The target is a MORN repeat protein from Pedobacter.

Target sequence: MKGYRLNILAALLIGSVAAHAQNNKSADGIYHNADDFKNQKVAEELGSGDKLQTNRFFGGSQVKVVRDGQRNTLAKDDLFGYRQNGKDYRFYKNGEYQIADTAGFYLYKRNEFTAGRKGQVPQTVYYFSKSATSPLLKLTIGNLNKEYQEETNFRYALMDYFKTDAQLANYDAQLKTYQLKYIYAQHSKPAVAK

Starting binder sequence: MLDFSGMTEEELTKEFLRILANEMYKIIHDAENNGDGEEEAFKKLRKKGKKLLKKMTPEERKMFLKFFRKFAEFFGWEDEFDEFKKSLKN

All structures and binding effects here are predictions from computer-generated interfaces, not measurements.

## Design 1: A41R

The starting binder, the first baseline, has no reliable docked pose, so its A41 in helix 2 has no assignable contacts. A41R is predicted to be neutral. The complex remains undefined, and the mutation is dropped.

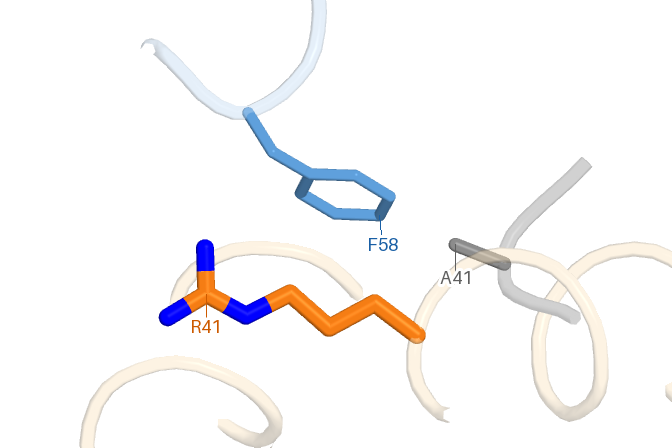
A41R near target F58, with the old side chain in gray, the new one in orange and target residues in blue. In every panel, a dashed line is a polar contact in that particular model; the text goes by what most predictions agree on, which may be fewer bonds.

## Design 2: A21S, F42R, G76E

These mutations alter helix 1, helix 2 and a loop of the same undocked binder. The design is predicted to bind far better and becomes the baseline.

A defined complex now appears. Binder S21 rests on target F113, and binder R42 grazes target F58. Binder E76 forms salt bridges with target R56 and K87, and hydrogen-bonds to target Y89 and, through a backbone interaction, to R56. A carboxylate suits this basic patch, although no mutation can be credited individually.

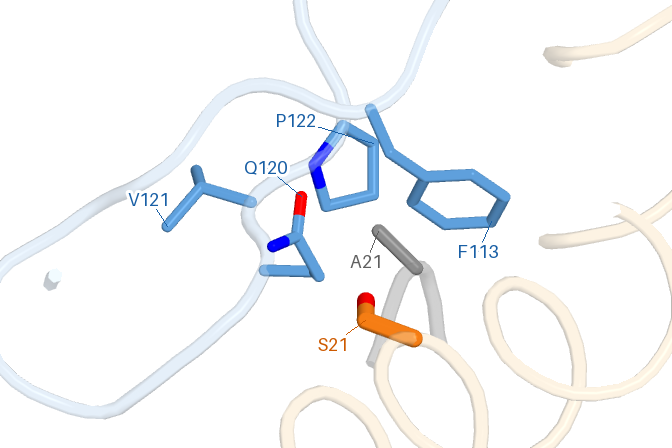
A21S with target F113, Q120, V121 and P122.

## Design 3: L17F, R18K, M24Q, E76M

In binder helix 1, L17 lies against target P122, R18 brushes K118, and M24 contacts F57 and F113. Binder E76 pairs with the basic patch. Together, the mutations are predicted to be strongly deleterious, and none is kept.

No dependable pose remains. Methionine cannot form the salt bridges of E76, and glutamine puts a polar amide against aromatic rings; either could contribute.

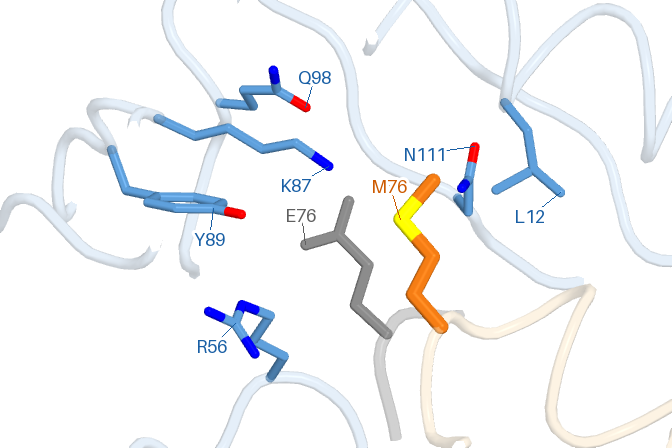
E76M, laid onto the earlier pose, with target R56, K87, Y89 and N111.

## Design 4: E10Y, R42N, L45K, D79E

Binder E10 and L45 have no persistent target contacts, R42 lightly touches target F58, and D79 in helix 4 forms a salt bridge with target K51. By the model, this design is far less likely to bind, and it is discarded.

Docking becomes uncertain. A lysine at 45 may be poorly tolerated near target F57 and F58, but the cause cannot be isolated.

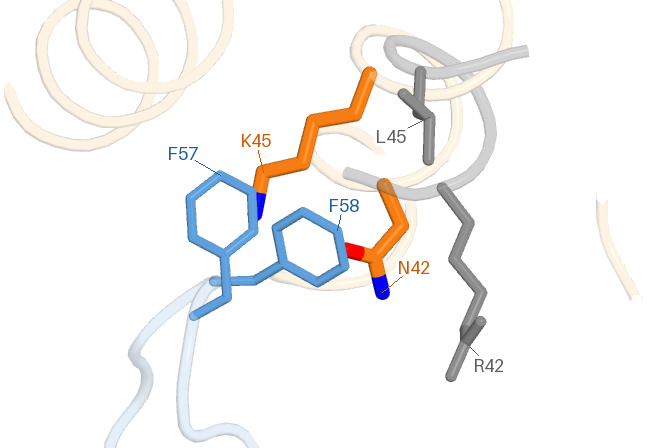
L45K and R42N, laid onto the earlier pose, with target F57 and F58.

## Design 5: F74T

Binder F74, in helix 3, packs against target N111, P122 and Q123 and makes a backbone hydrogen bond to N111. The mutant is expected to be a much weaker binder, so F74 stays.

The model no longer places the binder reliably. Threonine probably covers too little of this surface, and its branched side chain may also disfavor the helix.

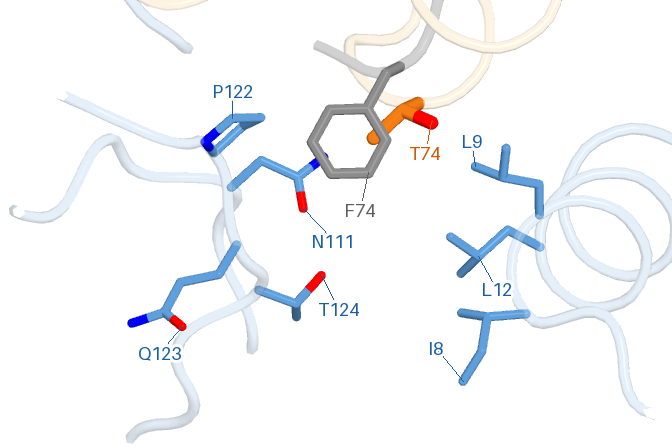
F74T with target N111, P122, Q123 and T124.

## Design 6: M24E, F75K, W77V

Binder M24 and the loop residue W77 both contact target F57 and F113, while binder F75 lies across target N111, E112, F113 and P122. The combination is expected to reduce affinity sharply and is not retained.

The defined pose disappears. Adding charges and removing aromatic bulk likely disrupts the hydrophobic cluster around the target's phenylalanines.

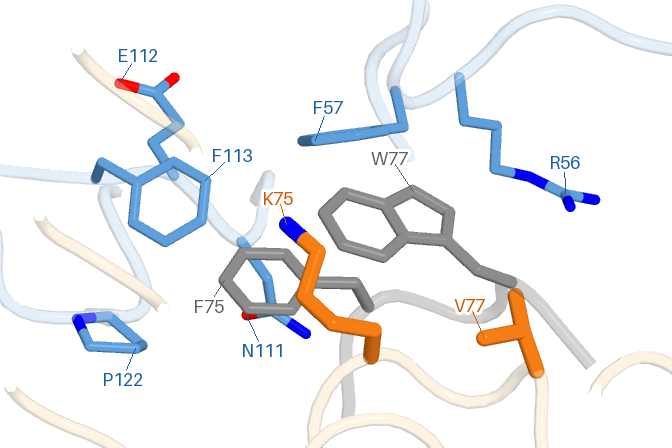
F75K and W77V, laid onto the earlier pose, with target F57, N111, E112, F113 and P122.

## Design 7: N22T, F71I, W77I

Binder N22 hydrogen-bonds to the backbone of target Q120. Binder F71 contacts target F113, and W77 contacts F57 and F113. This design is predicted to bind worse, leaving the baseline unchanged.

The pose shifts. Binder T22 has no stable contact, I71 only skims target F113 and P122, and I77 retains just F57. Binder M24 and Y25 also lose packing. New contacts elsewhere, including a salt bridge from binder E32 to target R110, apparently fail to offset the looser grip around F113.

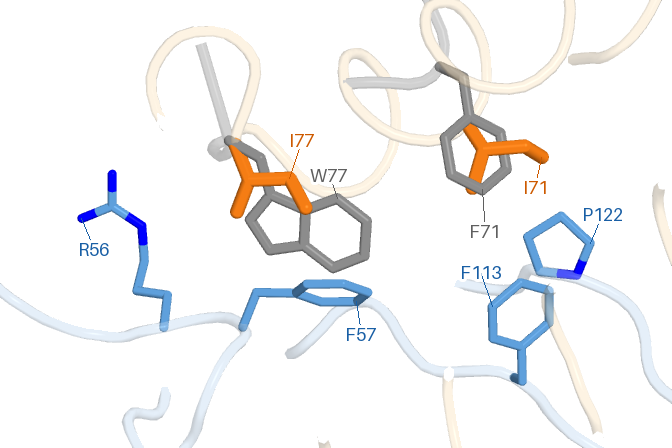
W77I and F71I with target R56, F57, F113 and P122.

## Design 8: R18E

Binder R18 makes only marginal contact with target K118. Reversing its charge is predicted to be beneficial, and the design becomes the baseline.

Binder E18 packs against K118, while binder E76 loses its backbone hydrogen bond to target R56. No salt bridge appears at 18, but relief of repulsion between positive side chains plausibly explains the gain.

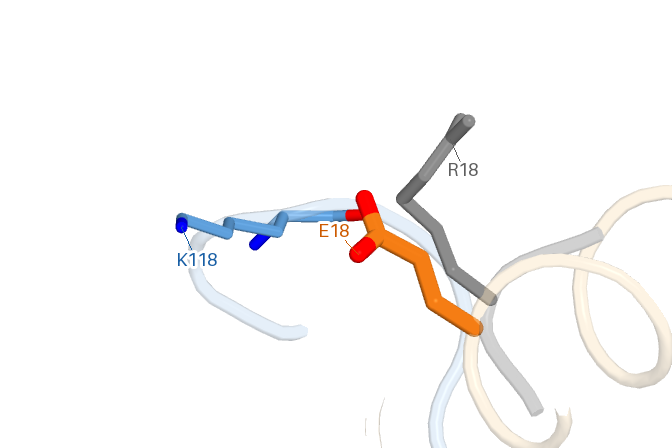
R18E with target K118.

## Design 9: E10N, S21L, R42Y

Binder E10 has no consistent partner, S21 sits on target F113, and R42 just reaches target F58. The model rates this design much less likely to bind, and the baseline stands.

No credible pose is found. Leucine may crowd the space beside F113, and tyrosine removes the charge at 42, but their effects are not separable.

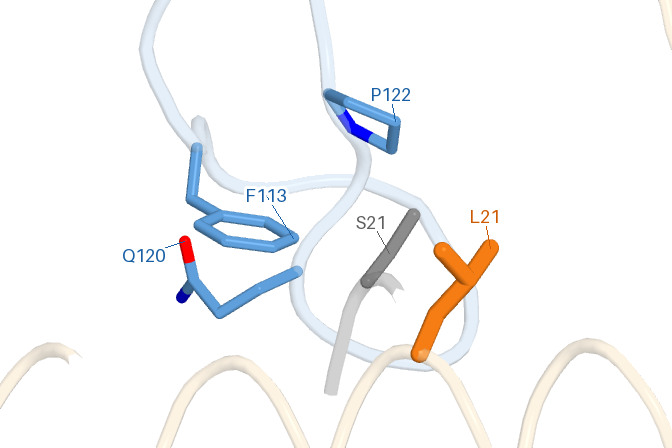
S21L with target F113, Q120 and P122.

## Design 10: M24E

Binder M24 packs against target F57 and F113. Mutating it alone to glutamate is predicted to be highly deleterious, so methionine remains.

The complex loses its defined arrangement. Burying a carboxylate against these rings is probably costly, consistent with designs 3 and 6, which also make this position polar.

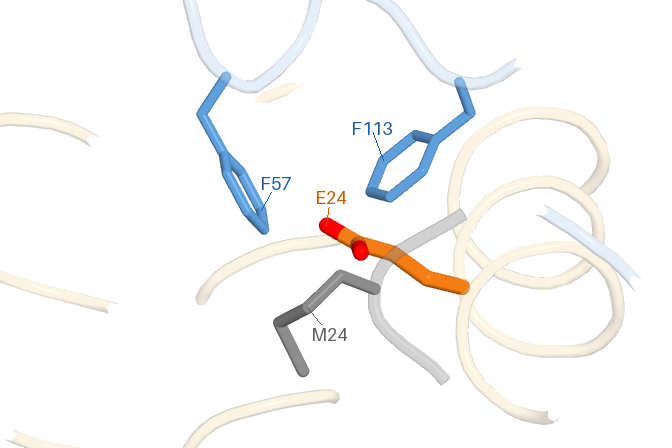
M24E, laid onto the earlier pose, with target F57 and F113.

## Design 11: N22T

Binder N22, in helix 1, hydrogen-bonds to the target's Q120 backbone. N22T on its own is predicted to bind far worse and is not adopted.

The binder has no well-supported placement. The shorter threonine may fail to reach the target backbone in this baseline.

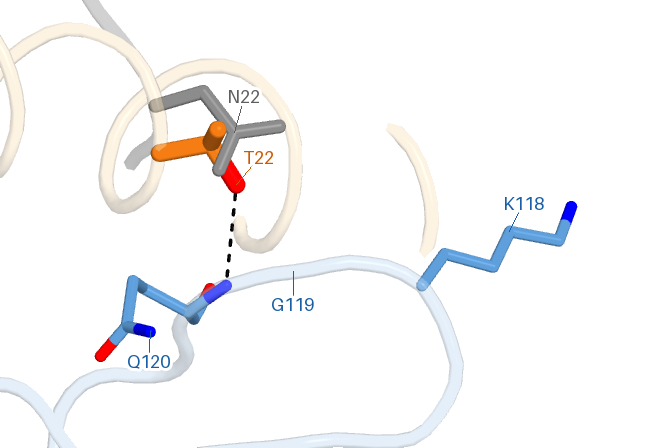
N22T with target K118, G119 and Q120.

## Design 12: K14R, I28L, E38P, W77I

Binder K14 has no lasting contact, and I28 touches target F57 and F113. Binder E38 contacts target F58 and forms a salt bridge with K64, while binder W77 packs against target R56, F57 and F113. The set is expected to enhance affinity and is carried forward as the baseline.

Binder L28 now reaches target F58 as well, and P38 rests on target N55 in place of the former contacts. Binder I77 keeps only F57, and R14 remains unengaged. Binder L45 gains F58 and F75 gains F57, although I27 loses F57. Repacking around these target rings may underlie the improvement, which cannot be assigned to one mutation.

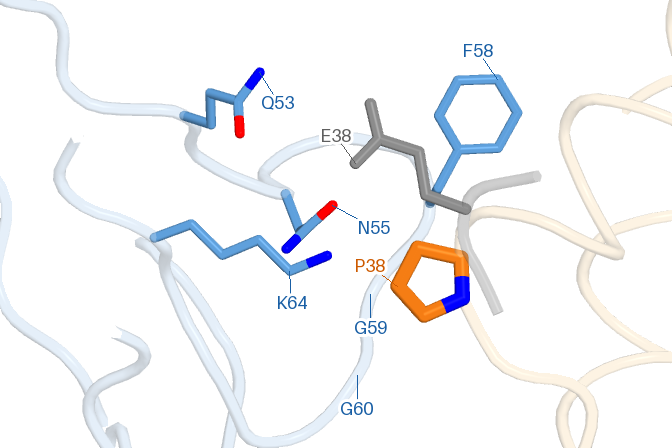
E38P with target N55, F58 and K64.

## Design 13: R42E

In this baseline, binder R42 hydrogen-bonds to target N55 and packs against F58. The glutamate variant is expected to be a far weaker binder and is set aside.

Binder E42 still touches F58 but lacks the hydrogen bond. Binder M24 loses target F113 and L17 loses P122, while S21, I27 and P38 gain contacts. Arginine's long reach and hydrogen-bond donors probably suit this loop better.

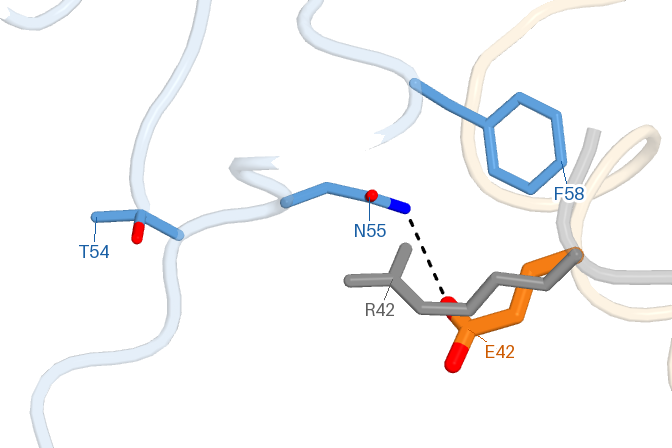
R42E with target T54, N55 and F58.

## Design 14: N22T

Binder N22 now hydrogen-bonds to the backbone of both target K118 and Q120. Here N22T is predicted to be neutral, and the baseline keeps asparagine.

The pose shifts, and T22 retains the Q120 bond. Binder E18 gains hydrogen bonds to the target backbone at K118 and G119, and binder E15 forms a salt bridge with K118. Binder L28 loses target F113, and A41 loses F58. These exchanges may balance; the contrast with design 11 suggests that the surrounding sequence matters.

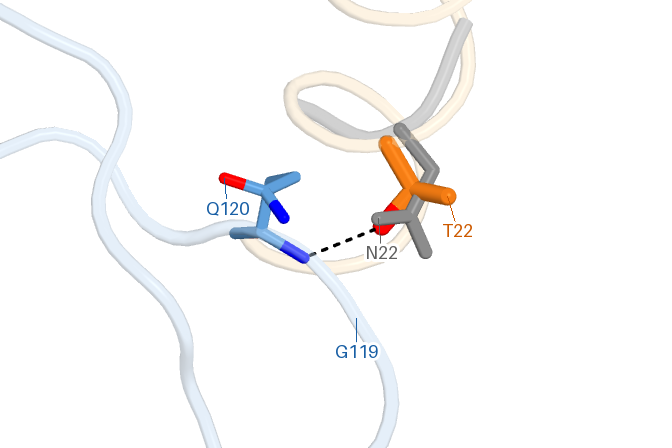
N22T, with the old binder laid onto the new pose, beside target G119 and Q120.

## Design 15: L17I

Binder L17, in helix 1, lies against target P122. L17I is predicted to bind better and becomes the baseline.

Binder I17 has no stable target contact. Binder I77 gains packing against target F58, and N22 loses its bond to the K118 backbone. These contacts do not clearly explain the gain.

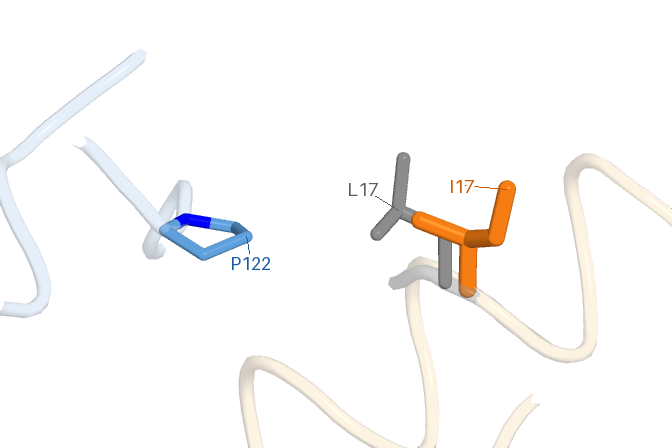
L17I with target P122.

## Interface requirements

Design 15 is the best overall, with a confidently modelled interface, and is predicted to bind far better than the start. It carries K14R, L17I, R18E, A21S, I28L, E38P, F42R, G76E and W77I.

Final binder sequence: MLDFSGMTEEELTREFIEILSNEMYKILHDAENNGDGPEEARKKLRKKGKKLLKKMTPEERKMFLKFFRKFAEFFEIEDEFDEFKKSLKN

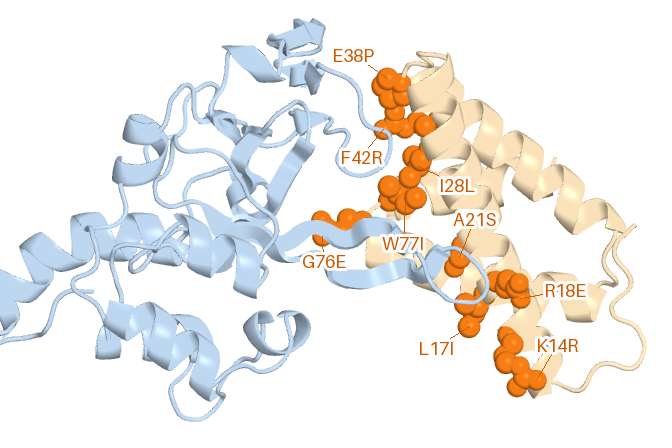
The final complex, with the target in pale blue, the binder in pale orange and side chains that differ from the start as orange spheres.

The predictions favor hydrophobic coverage of target F57, F58 and F113. Binder M24, L28, L45 and I77 supply nonpolar chains, and Y25, F71 and F75 add aromatic rings. Binder F74 extends this surface over target N111, P122 and Q123. Single mutations support a nonpolar residue at 24 and a large ring at 74; the small S21 beside F113 has less direct support.

Around this core, the predictions favor acidic binder residues facing basic target residues: E18 near K118, E76 at R56 and D79 at K51. They also favor arginine at binder 42 for target N55 and F58, and a hydrogen bond from binder 22 to the Q120 backbone, most reliably made by asparagine. The changes to avoid are charge in the hydrophobic cluster, a small residue at 74 and glutamate at 42.